Student: The target is a bacterial DUF5678 domain-containing protein.

Target sequence: MTDQPMRITMEEVTDPAELAQAREQDERFARNSAWLQRHATEIYTRYRGKCICVAGEELFTADSPEEALSQARAAHPEEGGSILMRYIPREKVARIYAY

Starting minibinder sequence: SLPGLEERAYRVTLFDPSLMKEPVTFYAFVLFDKKGNVVGIKLIENKFDDEKFNARIKKEIKKQLQ

Structure prediction before any mutation:
Amino acid sequence: MTDQPMRITMEEVTDPAELAQAREQDERFARNSAWLQRHATEIYTRYRGKCICVAGEELFTADSPEEALSQARAAHPEEGGSILMRYIPREKVARIYAY
Amino acid sequence: SLPGLEERAYRVTLFDPSLMKEPVTFYAFVLFDKKGNVVGIKLIENKFDDEKFNARIKKEIKKQLQ
């Protein structure tokens, strides 16, 4: 079997407090994603070769993903899984994937 | 408020040792129809910016729930 390299386990969330937290995380992540989209041209031009995080609609940049995440978590400890993380490519590459 | 549609939330743990050092946990919201079929999946904390990989995750989630 070569078609299933990943392993997934799942538990339903039935606790009302945890469910509310998951929905809040969804909203925060959507806001950070929208913020990045609105600023994408500047960010993808200015921070080539850097790792970035967006948390609280604020940008953090570093040479490594761990450092950028650490900065974002320190400034926005309540963002948790809502922190958006990206690597910005060193070169602008317009790619059509050849198969 | 669509009749017969139900949303449930799941805590998903994903591990693929070819792609990651340790398991990643995130929430997924799954929409079910009246017959219990999965008709929509939204991944909340998926850090992978890759549509094909995200589709594989959703396929596995659907497989486990069907």

Tutor: All structures and outcomes here are computed predictions, untested by experiment.

Student: How do the binder replacements L14->I and D49->E affect recognition of the target?

Tutor: Predicted recognition looks essentially the same, so the starting design remains the running best. I14 sits against target M6 and I8, as leucine does. In a loop, E49 gives up the salt bridge to target R86 without evident net cost.

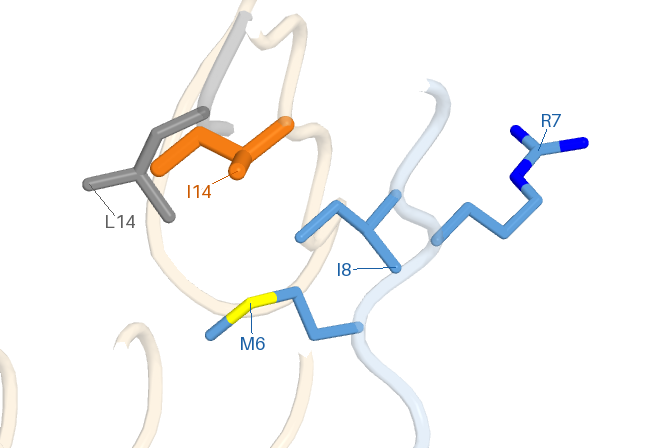
L14->I beside target M6, R7 and I8, with the old side chain gray, the new orange and target residues blue. Dashes in these pictures mark polar contacts in a single prediction; the description keeps to bonds found in a majority of the models.

Student: Could E45->H and I61->R cost the binder some grip?

Tutor: No, the modelled grip stays as before, and neither is kept. Loop position 45 loses its hydrogen bond to target Q25. In the helix, R61 still meets target M10, perhaps through arginine's long hydrocarbon stem.

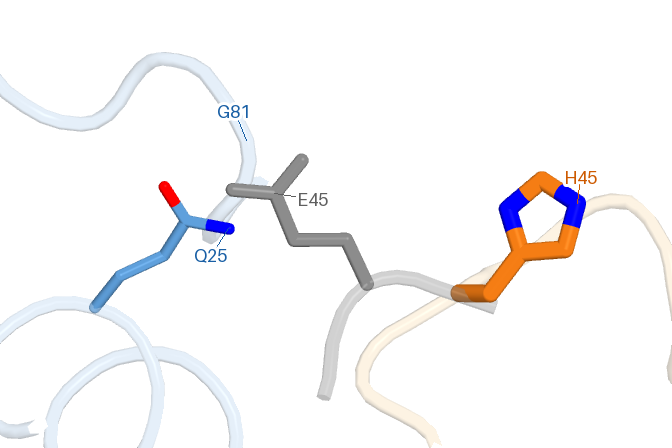
E45->H beside target Q25 and G81.

Student: Does the candidate with E7->D, A9->K and F29->L bind more tightly than the running best?

Tutor: No; predicted binding is weaker. K9 reaches target L19, but the shorter D7 loses the salt bridge to target R23, and L29 gives up the ring's contacts with target A22, R23 and D26.

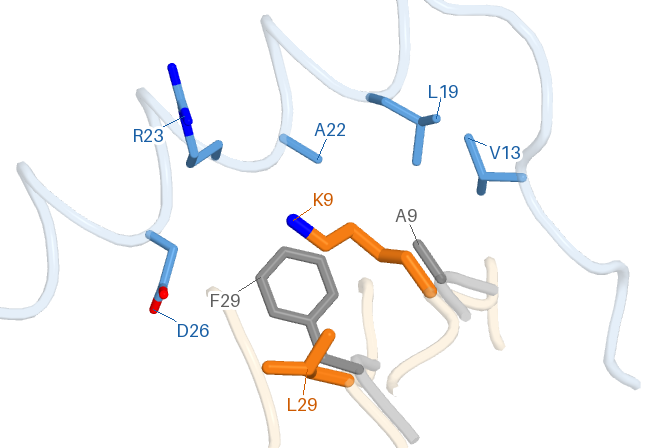
A9->K and F29->L with target V13, L19, A22, R23 and D26.

Student: What do N46->S and E51->P do to recognition?

Tutor: Predicted recognition improves, making this the running best. Where N46 only grazes target F29, the small S46 hydrogen-bonds to the backbone of target I83 and rests against L84. P51 makes no lasting target contact but might steady the binder's helix, so either could contribute.

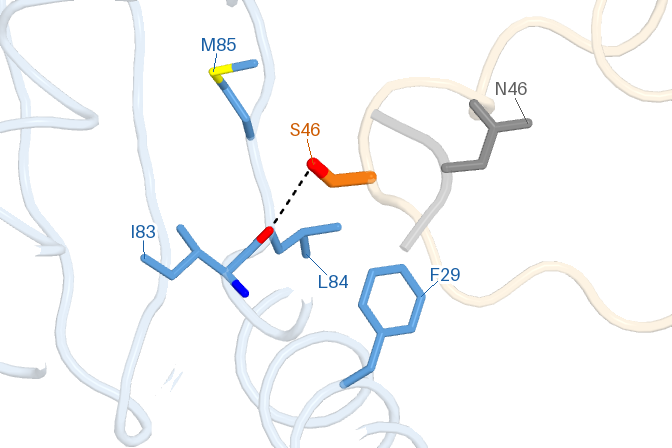
N46->S near target F29, I83, L84 and M85, with the old binder overlaid on the new pose.

Student: Could A9->I, I44->V and E45->I loosen the grip?

Tutor: No, the modelled grip tightens, and all three carry forward. On the first strand, I9 keeps its backbone hydrogen bond to target V13 and adds contacts with L19, A22 and R23, plausibly filling space beside that target helix. V44 retains target D26 and F29, while I45 hardly engages. Their individual shares are unknown.

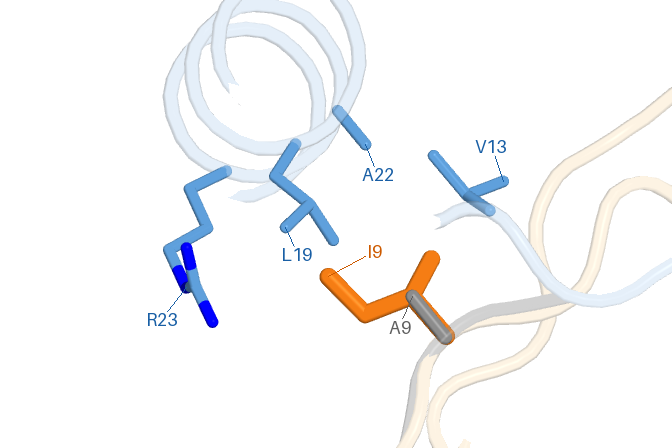
A9->I among target V13, L19, A22 and R23.

Student: Is binding tighter with D16->V, F29->P and L43->G?

Tutor: No; predicted binding is far weaker. V16 still meets target M6, but P29 loses the ring's packing, and binder K42 loses its salt bridge to target D26. Proline and glycine both tend to destabilise strands, so the binder's sheet may suffer.

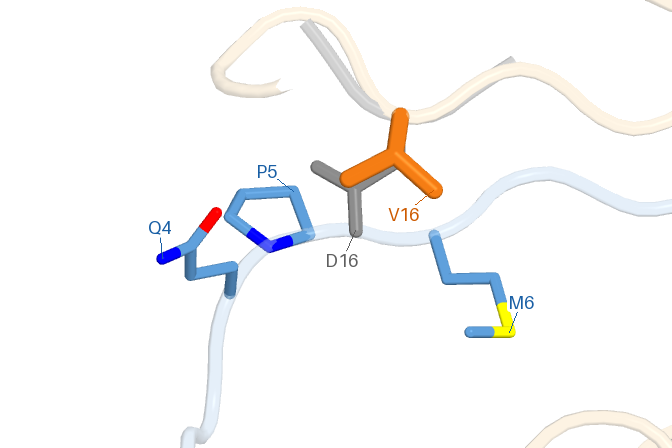
D16->V near target Q4, P5 and M6, with the old binder overlaid on the new pose.

Student: How does recognition respond to I9->A, S46->N and N54->L?

Tutor: It is predicted to suffer. A9 no longer reaches target L19, A22 or R23. N46 preserves the loop's hydrogen bonds and L54 makes no steady contact, so lost packing at position 9 is the likeliest cause.

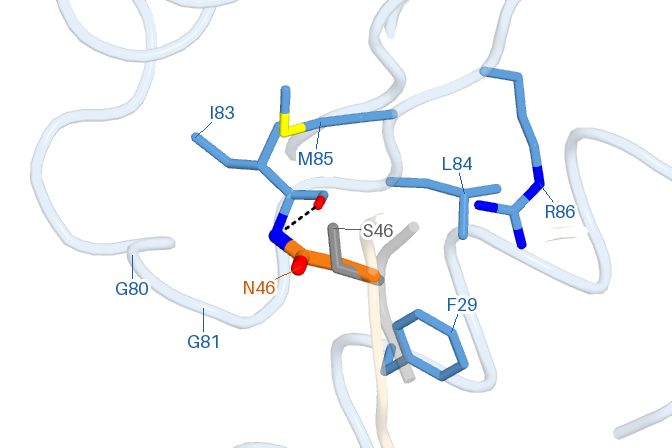
S46->N with target F29, G80, G81 and I83 through R86.

Student: Could I9->R, K47->Q and R56->I cost some grip?

Tutor: Yes, the modelled grip loosens greatly. Along the target helix, R9 touches only L19, and its charge may suit that largely nonpolar spot poorly. Q47 remains peripheral, and I56 still lies against target M6.

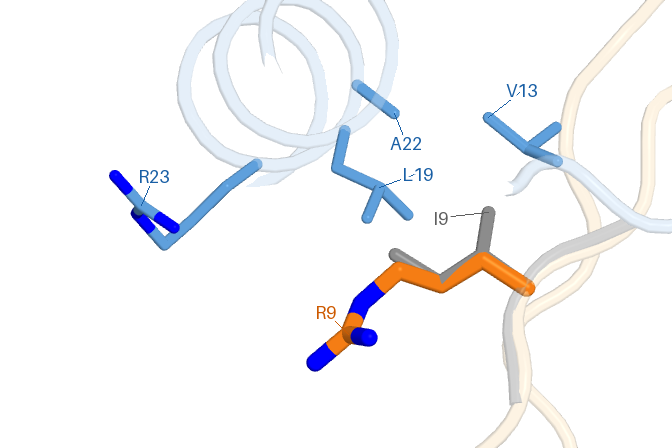
I9->R among target V13, L19, A22 and R23.

Student: Does the E7->I, V44->A and Q64->L candidate bind more tightly?

Tutor: No; weaker binding is expected. On the third strand, A44 seems too small to maintain packing against target D26 and F29. L64 trades a hydrogen bond to the backbone of target I8 for nonpolar contact, while position 7 has little contact to lose.

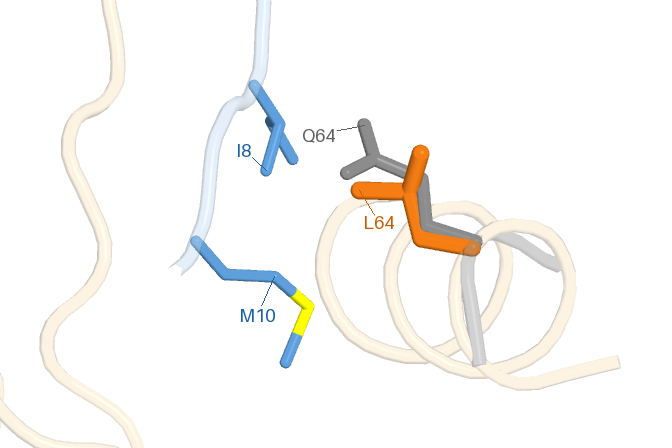
Q64->L beside target I8 and M10.

Student: What is the effect of I9->A, I45->L and S46->P on recognition?

Tutor: Predicted recognition suffers. A9 again leaves the target helix, while L45 stays marginal. P46, lacking both a hydroxyl and a backbone NH, keeps the hydrogen bond to target M85 but loses those to I83 and R86.

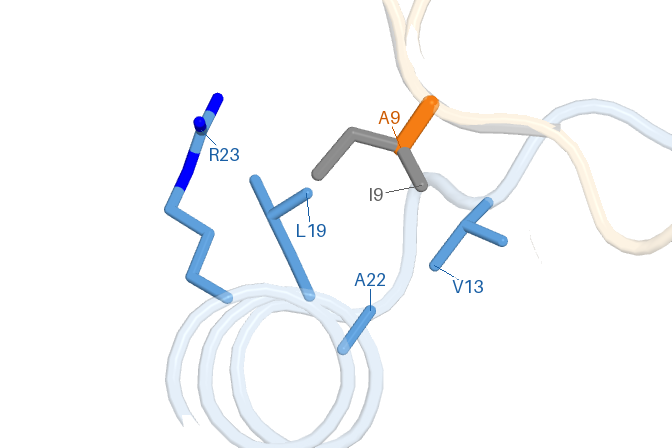
I9->A among target V13, L19, A22 and R23.

Student: Might Y27->N, F29->N and E60->F weaken the grip?

Tutor: Yes, the computed grip loosens. The two second-strand rings cover the target helix from E18 to D26. Small, polar asparagines lose most of that coverage, although N29 hydrogen-bonds to target D26. F60 keeps the contact with target I8.

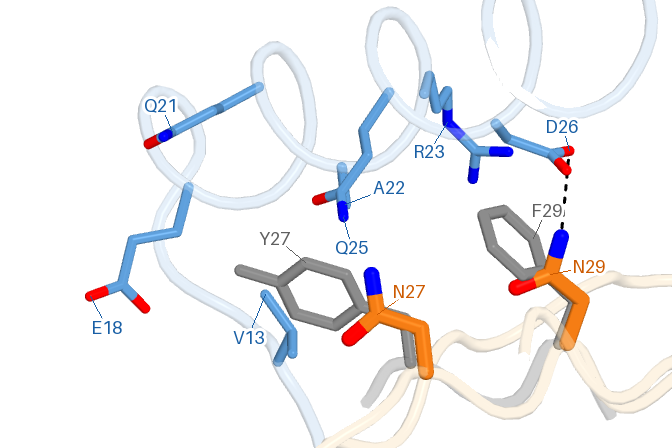
Y27->N and F29->N with target V13, E18, A22, R23, Q25 and D26.

Student: Do I9->V and S46->N give tighter binding than the running best?

Tutor: No; predicted binding is weaker. Valine, one carbon smaller, keeps target V13 and L19 but misses A22 and R23. This time N46 also loses the loop's hydrogen bonds, so either replacement may be responsible.

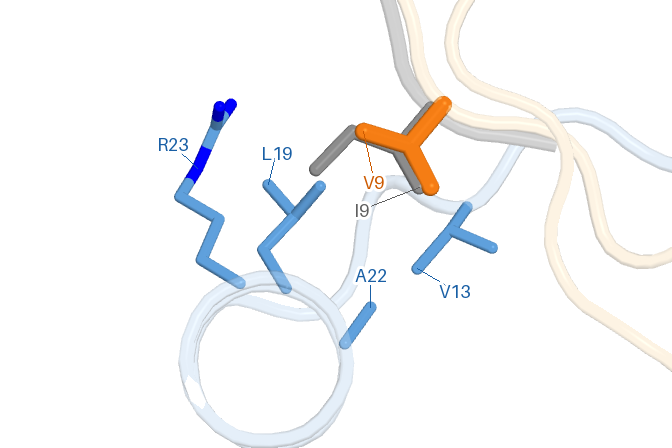
I9->V among target V13, L19, A22 and R23.

Student: How do R8->I, Y10->K and P17->N affect recognition?

Tutor: Predicted recognition suffers badly, and no reliable bound arrangement emerges. In the running best, R8 lies against target E12, Y10 covers target M10, E11 and E12, and P17 has no lasting contact. Disturbed strand packing is possible, but there are no trustworthy new contacts to explain the result.

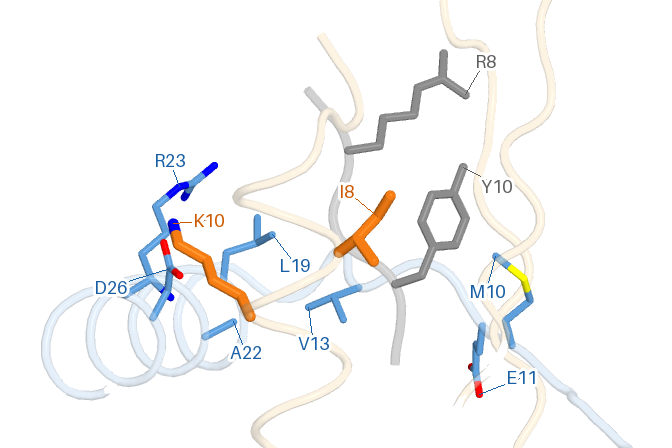
Y10->K and R8->I overlaid on the earlier design's pose, with target M10, E11, V13, L19, A22, R23 and D26.

Student: Could L5->Y, K47->M and N54->L cost the binder grip?

Tutor: No, the modelled grip tightens, and this becomes the running best. Where K47 only brushes target M85 and R86, M47 settles against M85. A nonpolar chain plausibly suits that methionine and avoids a like charge near the arginine. Y5 and L54 lack steady target contacts, though indirect effects remain possible.

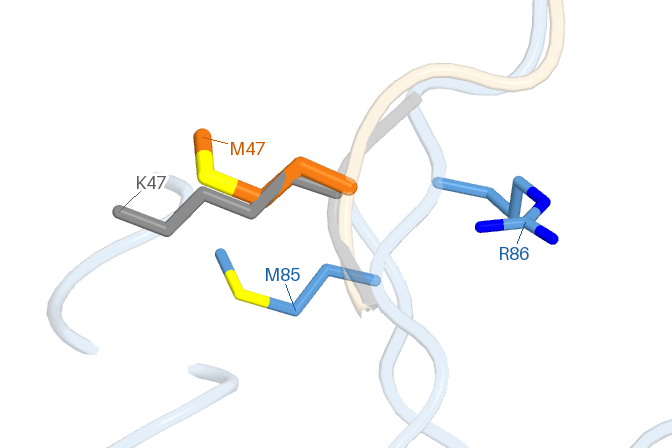
K47->M beside target M85 and R86.

Student: Does the F15->W and I61->Y candidate bind more tightly?

Tutor: No; predicted binding is far weaker. W15 keeps its backbone bond to target R7, and Y61 still meets target M10, so local contacts explain little. The bulkier rings may shift the binder, since its S46 loses hydrogen bonds to target M85 and R86.

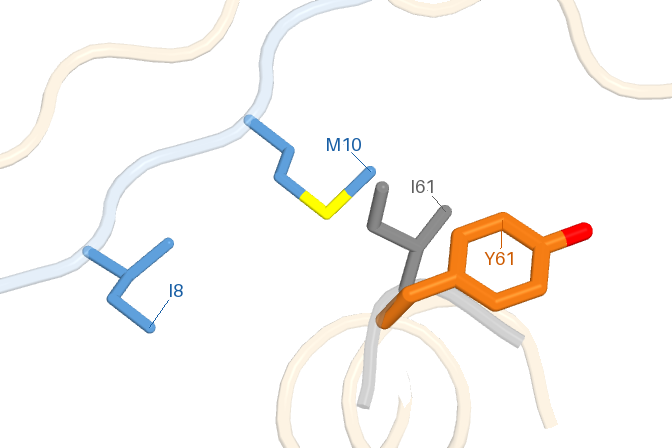
I61->Y beside target I8 and M10.

Student: What happens to recognition with R11->M, S46->Q and D49->E?

Tutor: It is predicted to suffer. The uncharged M11 keeps its backbone pairing but loses salt bridges to target E11 and E18. That may outweigh the new hydrogen bonds from Q46 to target G80 and from E49 to target Y44.

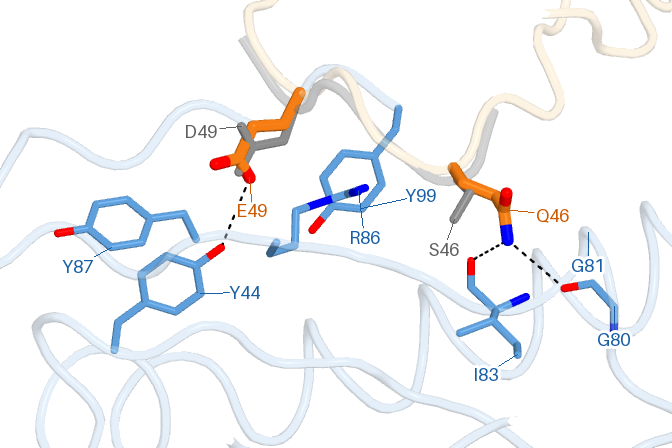
S46->Q and D49->E with target Y44, G80, G81, I83 and R86.

Student: Which design is best overall?

Tutor: The one carrying L5->Y, A9->I, I44->V, E45->I, N46->S, K47->M, E51->P and N54->L. It is predicted to bind far better than the start, with a confidently modelled interface.

Its sequence: SLPGYEERIYRVTLFDPSLMKEPVTFYAFVLFDKKGNVVGIKLVISMFDDPKFLARIKKEIKKQLQ

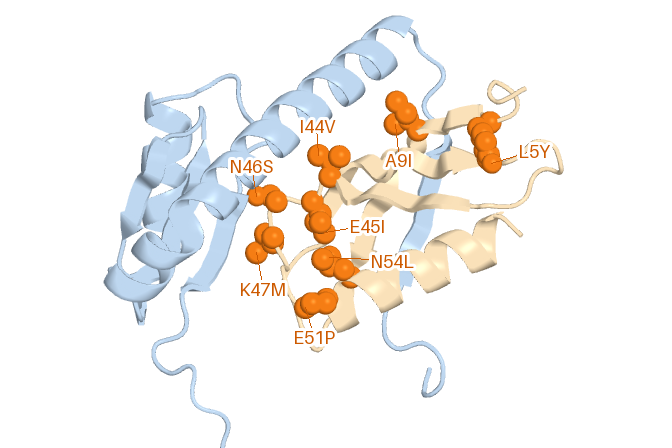
The final complex, with the target pale blue, the binder pale orange and side chains that differ from the start as orange spheres.

Student: What does this target want from a binder?

Tutor: The predictions favor a first strand whose positions 9, 11, 13 and 15 pair with the backbone of target V13, E11, T9 and R7. Along it, they favor isoleucine at 9 to reach the target helix, aromatic Y10, and positive R11 for target E11 and E18. Binder L14 and helix residues F53, I57, I61 and L65 offer a nonpolar surface to target M6, I8 and M10.

Against the target helix, they favor the binder's aromatic Y27 and F29, branched V44 and positive K42. In the binder's loop, they favor small, hydrogen-bonding S46 and nonpolar M47 beside target I83 through R86.

Because replacements come in groups, these preferences are inferences. The predictions disfavor candidates that shrink or charge position 9, remove those aromatic rings or the charge at 11, put proline or glycine in the strands, or place bulkier rings at 15 and 61 together.